Engineer: The target is a catechol 2,3-dioxygenase-like lactoylglutathione lyase family enzyme from Gammaproteobacteria, possibly just one domain of it: MISRIDHIVLTVADIEQSVQFYVKVLGMEEVTFGNGRRAVKFGNQKINFQTIGQELRNHSLEGSGDLCLITNWKLEDVIAHLESNQVNLLEGPVEKSGANGMITSIYFNDLDNNLVEVSRYIDQEQSDL

The starting binder is an antibody Fv: VH: QVQLQESGPGLVAPSQSLSITCTVSGFSLTNNNVNWVRQPPGKGLEWLGMISYTGRTYYNSALKSRLSISKDNSKSQVFLKMNSLHTDDTARYYCARVNYGSMDYWGQGTTLTVSS VL: DIVLTQSPASLSASVGETVTITCRASGNIKYDLAWYQQKQGKSPQLLVYYASFLADGVPSRFSGSGSGTQYSLKINSLQPEDFGSYYCQHFDSKSITFGGGTKLEIK

Where does it sit?

Analyst: VH covers target residues E83 to L89, where a helix runs into a loop, and VH Y100 reaches F21, D110 and L111. VL lies mainly against the helix bearing Q17, Q20 and K24. Numbering is sequential along each chain, and residues without VH or VL belong to the target. All structures and binding effects here are computed predictions, not measurements.

Engineer: The first mutant pairs VH N32->D in CDR-H1 with VH R56->T in CDR-H2. The asparagine hydrogen-bonds to N88, and the arginine forms a salt bridge with E83. Does the pair weaken the hold?

Analyst: Yes, the predicted hold is weaker, so the start remains our template, the best design so far. The aspartate keeps the N88 bond, but the threonine hardly reaches E83. Losing the salt bridge is a plausible cause, though neither substitution is tested alone.

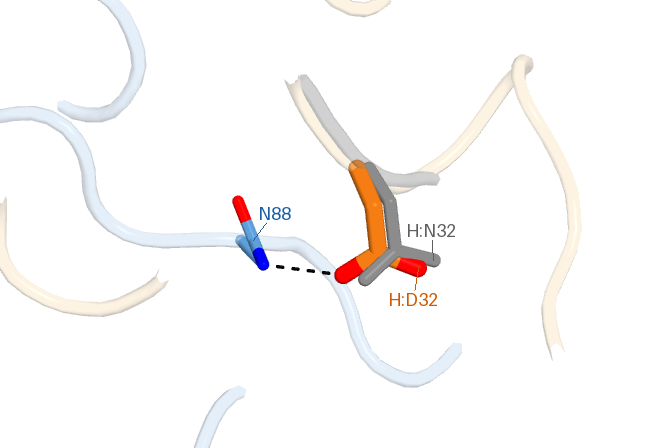
VH N32->D beside N88, with the old side chain gray, the new one orange and the target blue. Only one of the repeated predictions is pictured each time, with dashes for its possible hydrogen bonds; some don't hold up in repeat predictions, and the text doesn't count them.

Engineer: VL F53, in CDR-L2, rests against A13, Q17 and L111. After VL F53->L, does the binder attach better?

Analyst: Yes, it is predicted to attach better, and this becomes the template. The leucine touches only L111, while VL S52 switches its hydrogen bond from Q17 to D14. Perhaps a smaller hydrophobic group fits more comfortably here, but the contacts alone don't explain the gain.

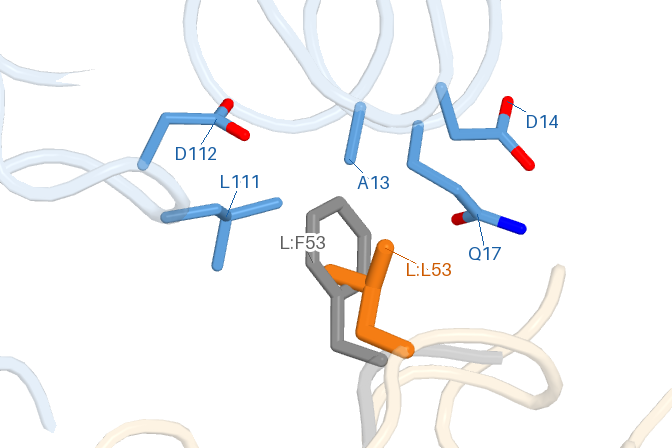
VL F53->L with A13, D14, Q17 and L111.

Engineer: VL Y31, in CDR-L1, lies along Q17 and Q20. Does VL Y31->G improve or worsen binding?

Analyst: Neither, in the prediction, and the template stands. Glycine makes no lasting contact, which suggests the ring contributes little against these polar helix residues.

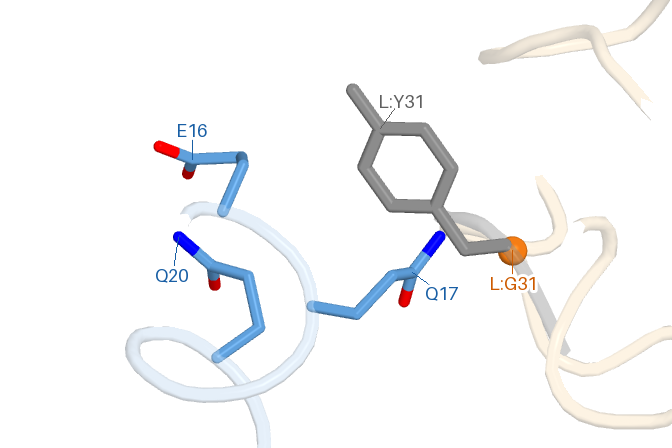
VL Y31->G with E16, Q17 and Q20.

Engineer: VH S52, in CDR-H2, touches E83 and hydrogen-bonds to it. Does VH S52->G loosen the grip?

Analyst: No, the modelled grip is firmer, and this is the new template. Glycine only grazes E83, but VH N33 now bonds to the E83 backbone, and VH Y53 gains contact with I79 and a backbone hydrogen bond to E83. Some contacts go, including the bond from VL Y49 to L111. Removing the side chain probably lets the loop settle better against the helix.

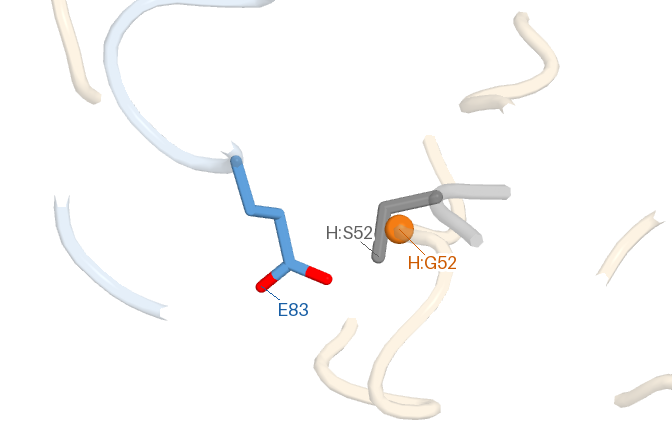
VH S52->G beside E83.

Engineer: Nearby, VH T54 sits against E83 and bonds to it through both side chain and backbone. Is attachment better after VH T54->D?

Analyst: No, it is predicted to attach less well, so we keep threonine. The backbone bond survives, but the side-chain bond goes, as does one from VH Y58 to E83. The aspartate puts a negative charge beside the glutamate, and repulsion is the likely cost.

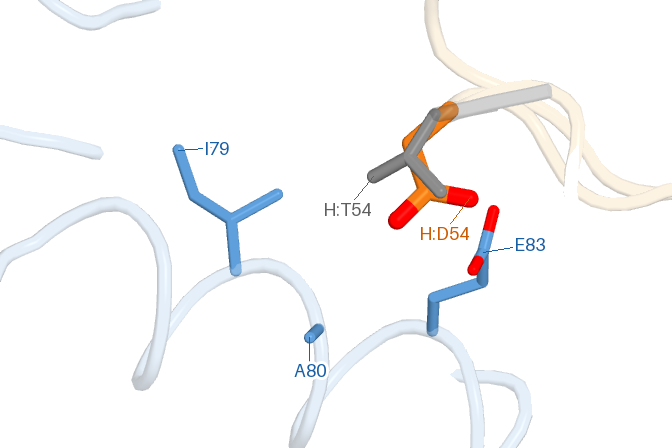
VH T54->D with I79, A80 and E83.

Engineer: Next come VL Y50->F in CDR-L2 and VL S93->T in CDR-L3. The tyrosine touches Q17, F21 and L111, and the serine touches S84. Do they help or hurt?

Analyst: Computed binding is about the same, and neither is kept. Phenylalanine retains F21, L111 and a backbone bond to Q17, while threonine still meets S84. The tyrosine hydroxyl looks dispensable on this hydrophobic patch, although the two are only seen together.

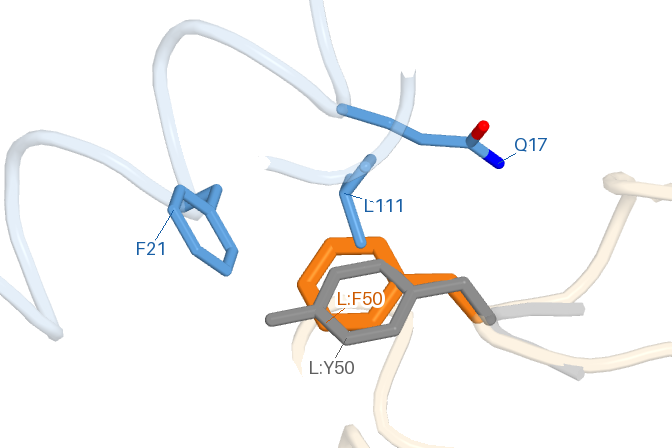
VL Y50->F with Q17, F21 and L111.

Engineer: Back at VH T54, with its hydroxyl bonded to E83, does VH T54->V reduce the hold?

Analyst: No, the expected hold is unaffected, and the template stays. Valine has a similar shape and keeps the packing and backbone bond to E83. It loses the same hydrogen bonds as aspartate does, which points to charge as the trouble with that mutant.

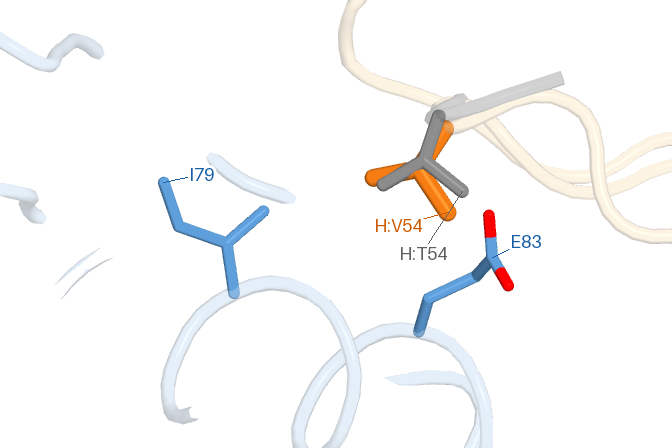
VH T54->V with I79 and E83.

Engineer: VH M50, in CDR-H2, leans on Q86. Does the binder attach better with VH M50->A?

Analyst: No, it is predicted to attach about as before, so methionine remains. Alanine loses touch with Q86, suggesting that this contact carries little weight.

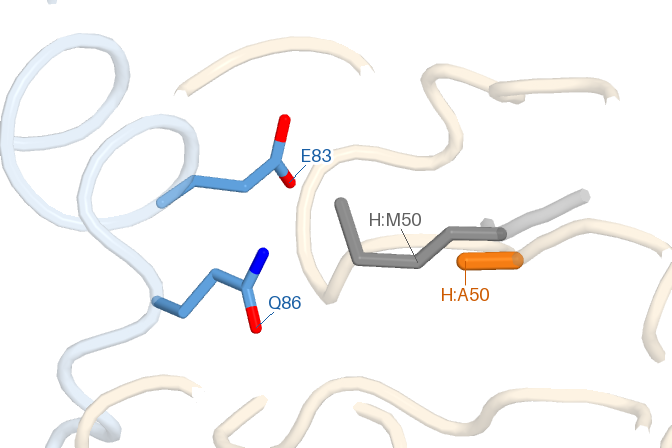
VH M50->A with E83 and Q86.

Engineer: VH N33, in CDR-H1, bonds to the E83 backbone. VH V98, in CDR-H3, touches Q86 and bonds to N88 through its own backbone. What do VH N33->K and VH V98->L do together?

Analyst: They look neutral in the prediction and aren't carried forward. Lysine keeps the E83 bond and adds bonds to Q86 and N88, while leucine repeats the contacts of valine. VH Y58 loses its bond to E83, so gains and losses may cancel.

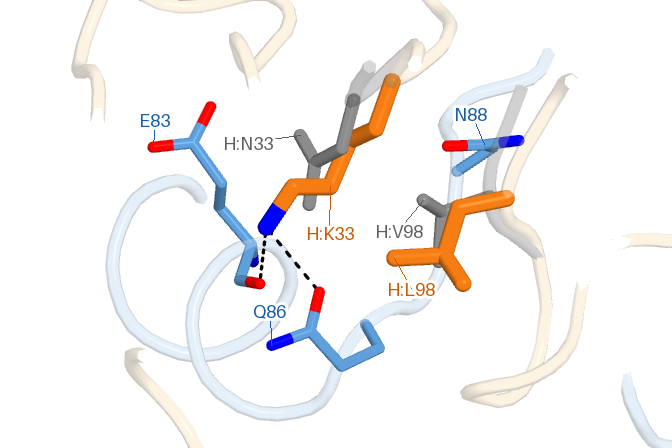
VH N33->K and VH V98->L with E83, Q86 and N88.

Engineer: VH Y53, in CDR-H2, nestles against I79, E83 and L89, and hydrogen-bonds to the backbones of E83 and V87. Does VH Y53->S weaken the hold?

Analyst: Yes, the modelled hold is reduced, and the template is unchanged. Serine keeps only its own backbone bond to E83, and VH N99 loses some contact with N88. Serine is probably too small to cover the hydrophobic surface of I79 and L89.

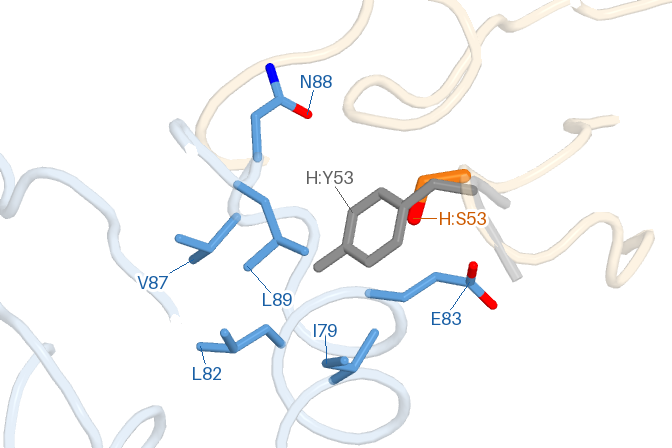
VH Y53->S with I79, E83, V87 and L89.

Engineer: With that same tyrosine lying between I79 and L89, does VH Y53->N give better attachment?

Analyst: No, predicted attachment is poorer, so tyrosine stays. Asparagine also keeps just the backbone bond to E83, and VH N99 again loses part of its N88 contact. A short polar amide seems a poor substitute for the broad ring.

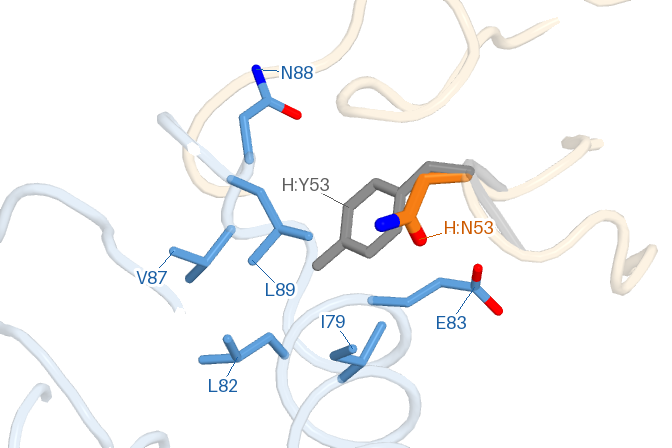
VH Y53->N with I79, E83, V87 and L89.

Engineer: In the template, VL Y31 touches E16, Q17 and Q20, and VL I96 in CDR-L3 just brushes Q86. Do VL Y31->F and VL I96->L improve or worsen binding?

Analyst: Neither; computed binding is much the same, and we keep the template. Phenylalanine meets the same helix residues, and leucine has no consistent contact. That fits the glycine mutant in suggesting that VL position 31 is permissive.

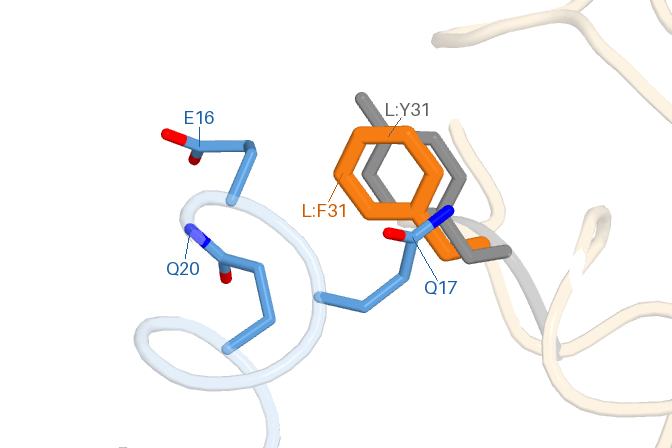
VL Y31->F with E16, Q17 and Q20.

Engineer: Now take VH Y53->L with VH T54->N. The tyrosine covers I79, E83 and L89, and the threonine contacts and bonds to E83. Is the hold reduced?

Analyst: Yes, the predicted loss is large, and both are dropped. Leucine still touches those residues but cannot bond to the target backbone with its side chain. Asparagine retains only a backbone bond to E83. Losing a flat ring and the neighbouring packing together may be costly, but the blame can't be divided.

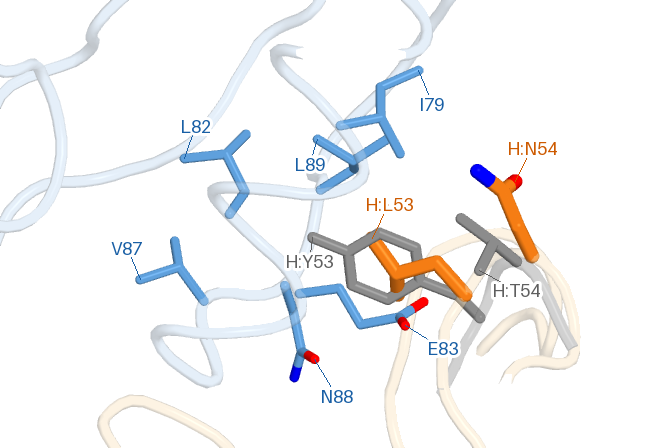
VH Y53->L and VH T54->N with I79, E83, V87 and L89.

Engineer: VH N31, in CDR-H1, touches L89 and pairs with it backbone to backbone, while VL I96 skims Q86. After VH N31->Q and VL I96->T, does the binder attach better?

Analyst: Yes, it is expected to attach better, and both enter the template. Glutamine keeps the L89 contacts and adds a hydrogen bond to the L90 backbone, while threonine remains marginal at Q86. VH Y58 gains packing against E83, and VH N99 gives up some contact with N88. The longer reach of glutamine may help, but neither substitution is isolated.

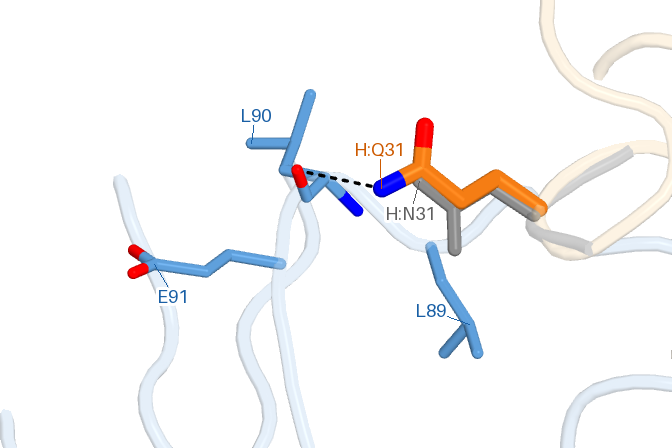
VH N31->Q with L89, L90 and E91.

Engineer: VH N33 still bonds to the E83 backbone. Does VH N33->R help or hurt?

Analyst: It hurts predicted binding, so asparagine stays. Arginine bonds to Q86, V87 and N88, but the E83 bond goes, VH Y58 leaves E83, and VH V98 leaves Q86. The earlier lysine keeps the E83 backbone bond, so the bulkier arginine may be trading away better-placed contacts.

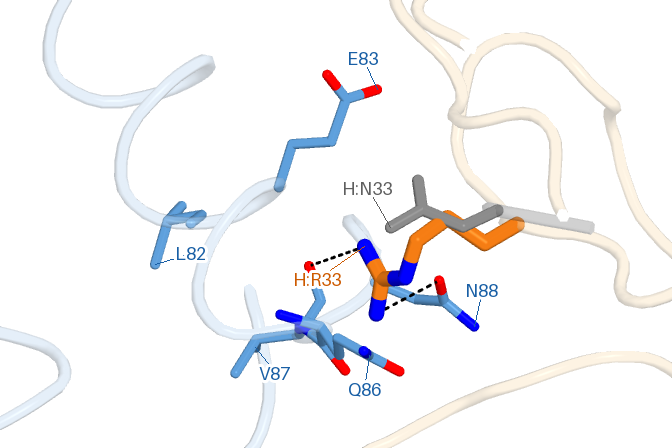
VH N33->R with E83, Q86, V87 and N88.

Engineer: VH G52 makes only glancing contact with E83. Does VH G52->S weaken the hold?

Analyst: Yes, the computed hold is weaker, and glycine is retained. Serine regains its bond to E83, but VH N33 loses its own, and VH Y53 loses I79 and its backbone bond to E83. This mirrors the earlier change, supporting the idea that room here lets the neighbours fit.

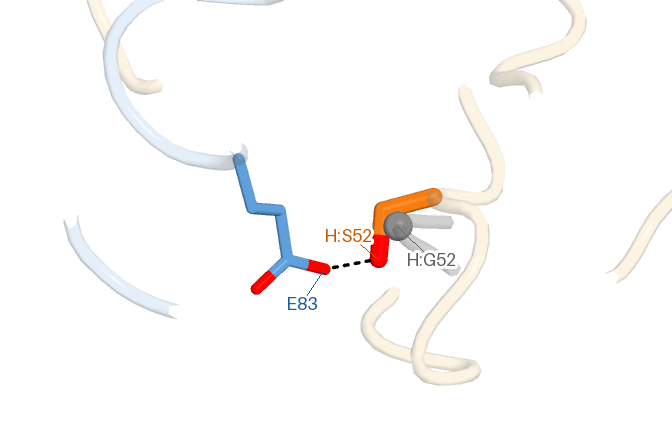
VH G52->S beside E83.

Engineer: VH Y53 still rests on I79, E83 and L89, with hydrogen bonds to the E83 and V87 backbones. Does VH Y53->F attach better?

Analyst: No, the prediction is about as before, and the template stands. Phenylalanine gives up the side-chain hydrogen bonds but keeps the packing and also touches L82. Set beside the serine and asparagine mutants, this suggests the ring matters more than the hydroxyl.

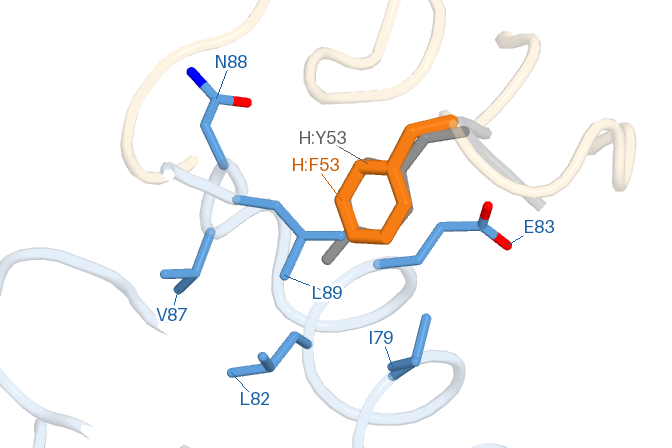
VH Y53->F with I79, L82, E83 and L89.

Engineer: Which design is best overall?

Analyst: The one carrying VH N31->Q, VH S52->G, VL F53->L and VL I96->T. It is predicted to bind far better than the start, with a confidently modelled interface: VH: QVQLQESGPGLVAPSQSLSITCTVSGFSLTQNNVNWVRQPPGKGLEWLGMIGYTGRTYYNSALKSRLSISKDNSKSQVFLKMNSLHTDDTARYYCARVNYGSMDYWGQGTTLTVSS VL: DIVLTQSPASLSASVGETVTITCRASGNIKYDLAWYQQKQGKSPQLLVYYASLLADGVPSRFSGSGSGTQYSLKINSLQPEDFGSYYCQHFDSKSTTFGGGTKLEIK

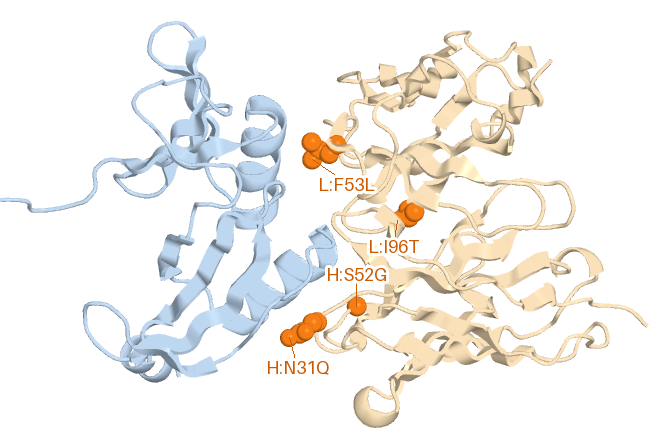
The final complex, with the target pale blue, the binder pale orange and side chains that differ from the start as orange spheres.

Engineer: What does this target want from a binder?

Analyst: The predictions favor a close fit around E83 and the loop after it. That means an aromatic ring at VH 53 against I79 and L89, glycine at VH 52, and uncharged threonine or valine at VH 54. They also favor leucine over phenylalanine at VL 53, beside L111, and glutamine at VH 31 together with threonine at VL 96.

VH Y100 against F21 and L111, and the salt bridge from VL D32 to K24, remain in the modelled interface but are never varied. VL 31 and VH 50 appear tolerant. The predictions argue against a negative charge beside E83, small polar residues at VH 53, arginine at VH 33, and the pairs VH N32->D with VH R56->T and VH Y53->L with VH T54->N. An added hydrogen bond seems not to pay when it displaces neighbouring contacts.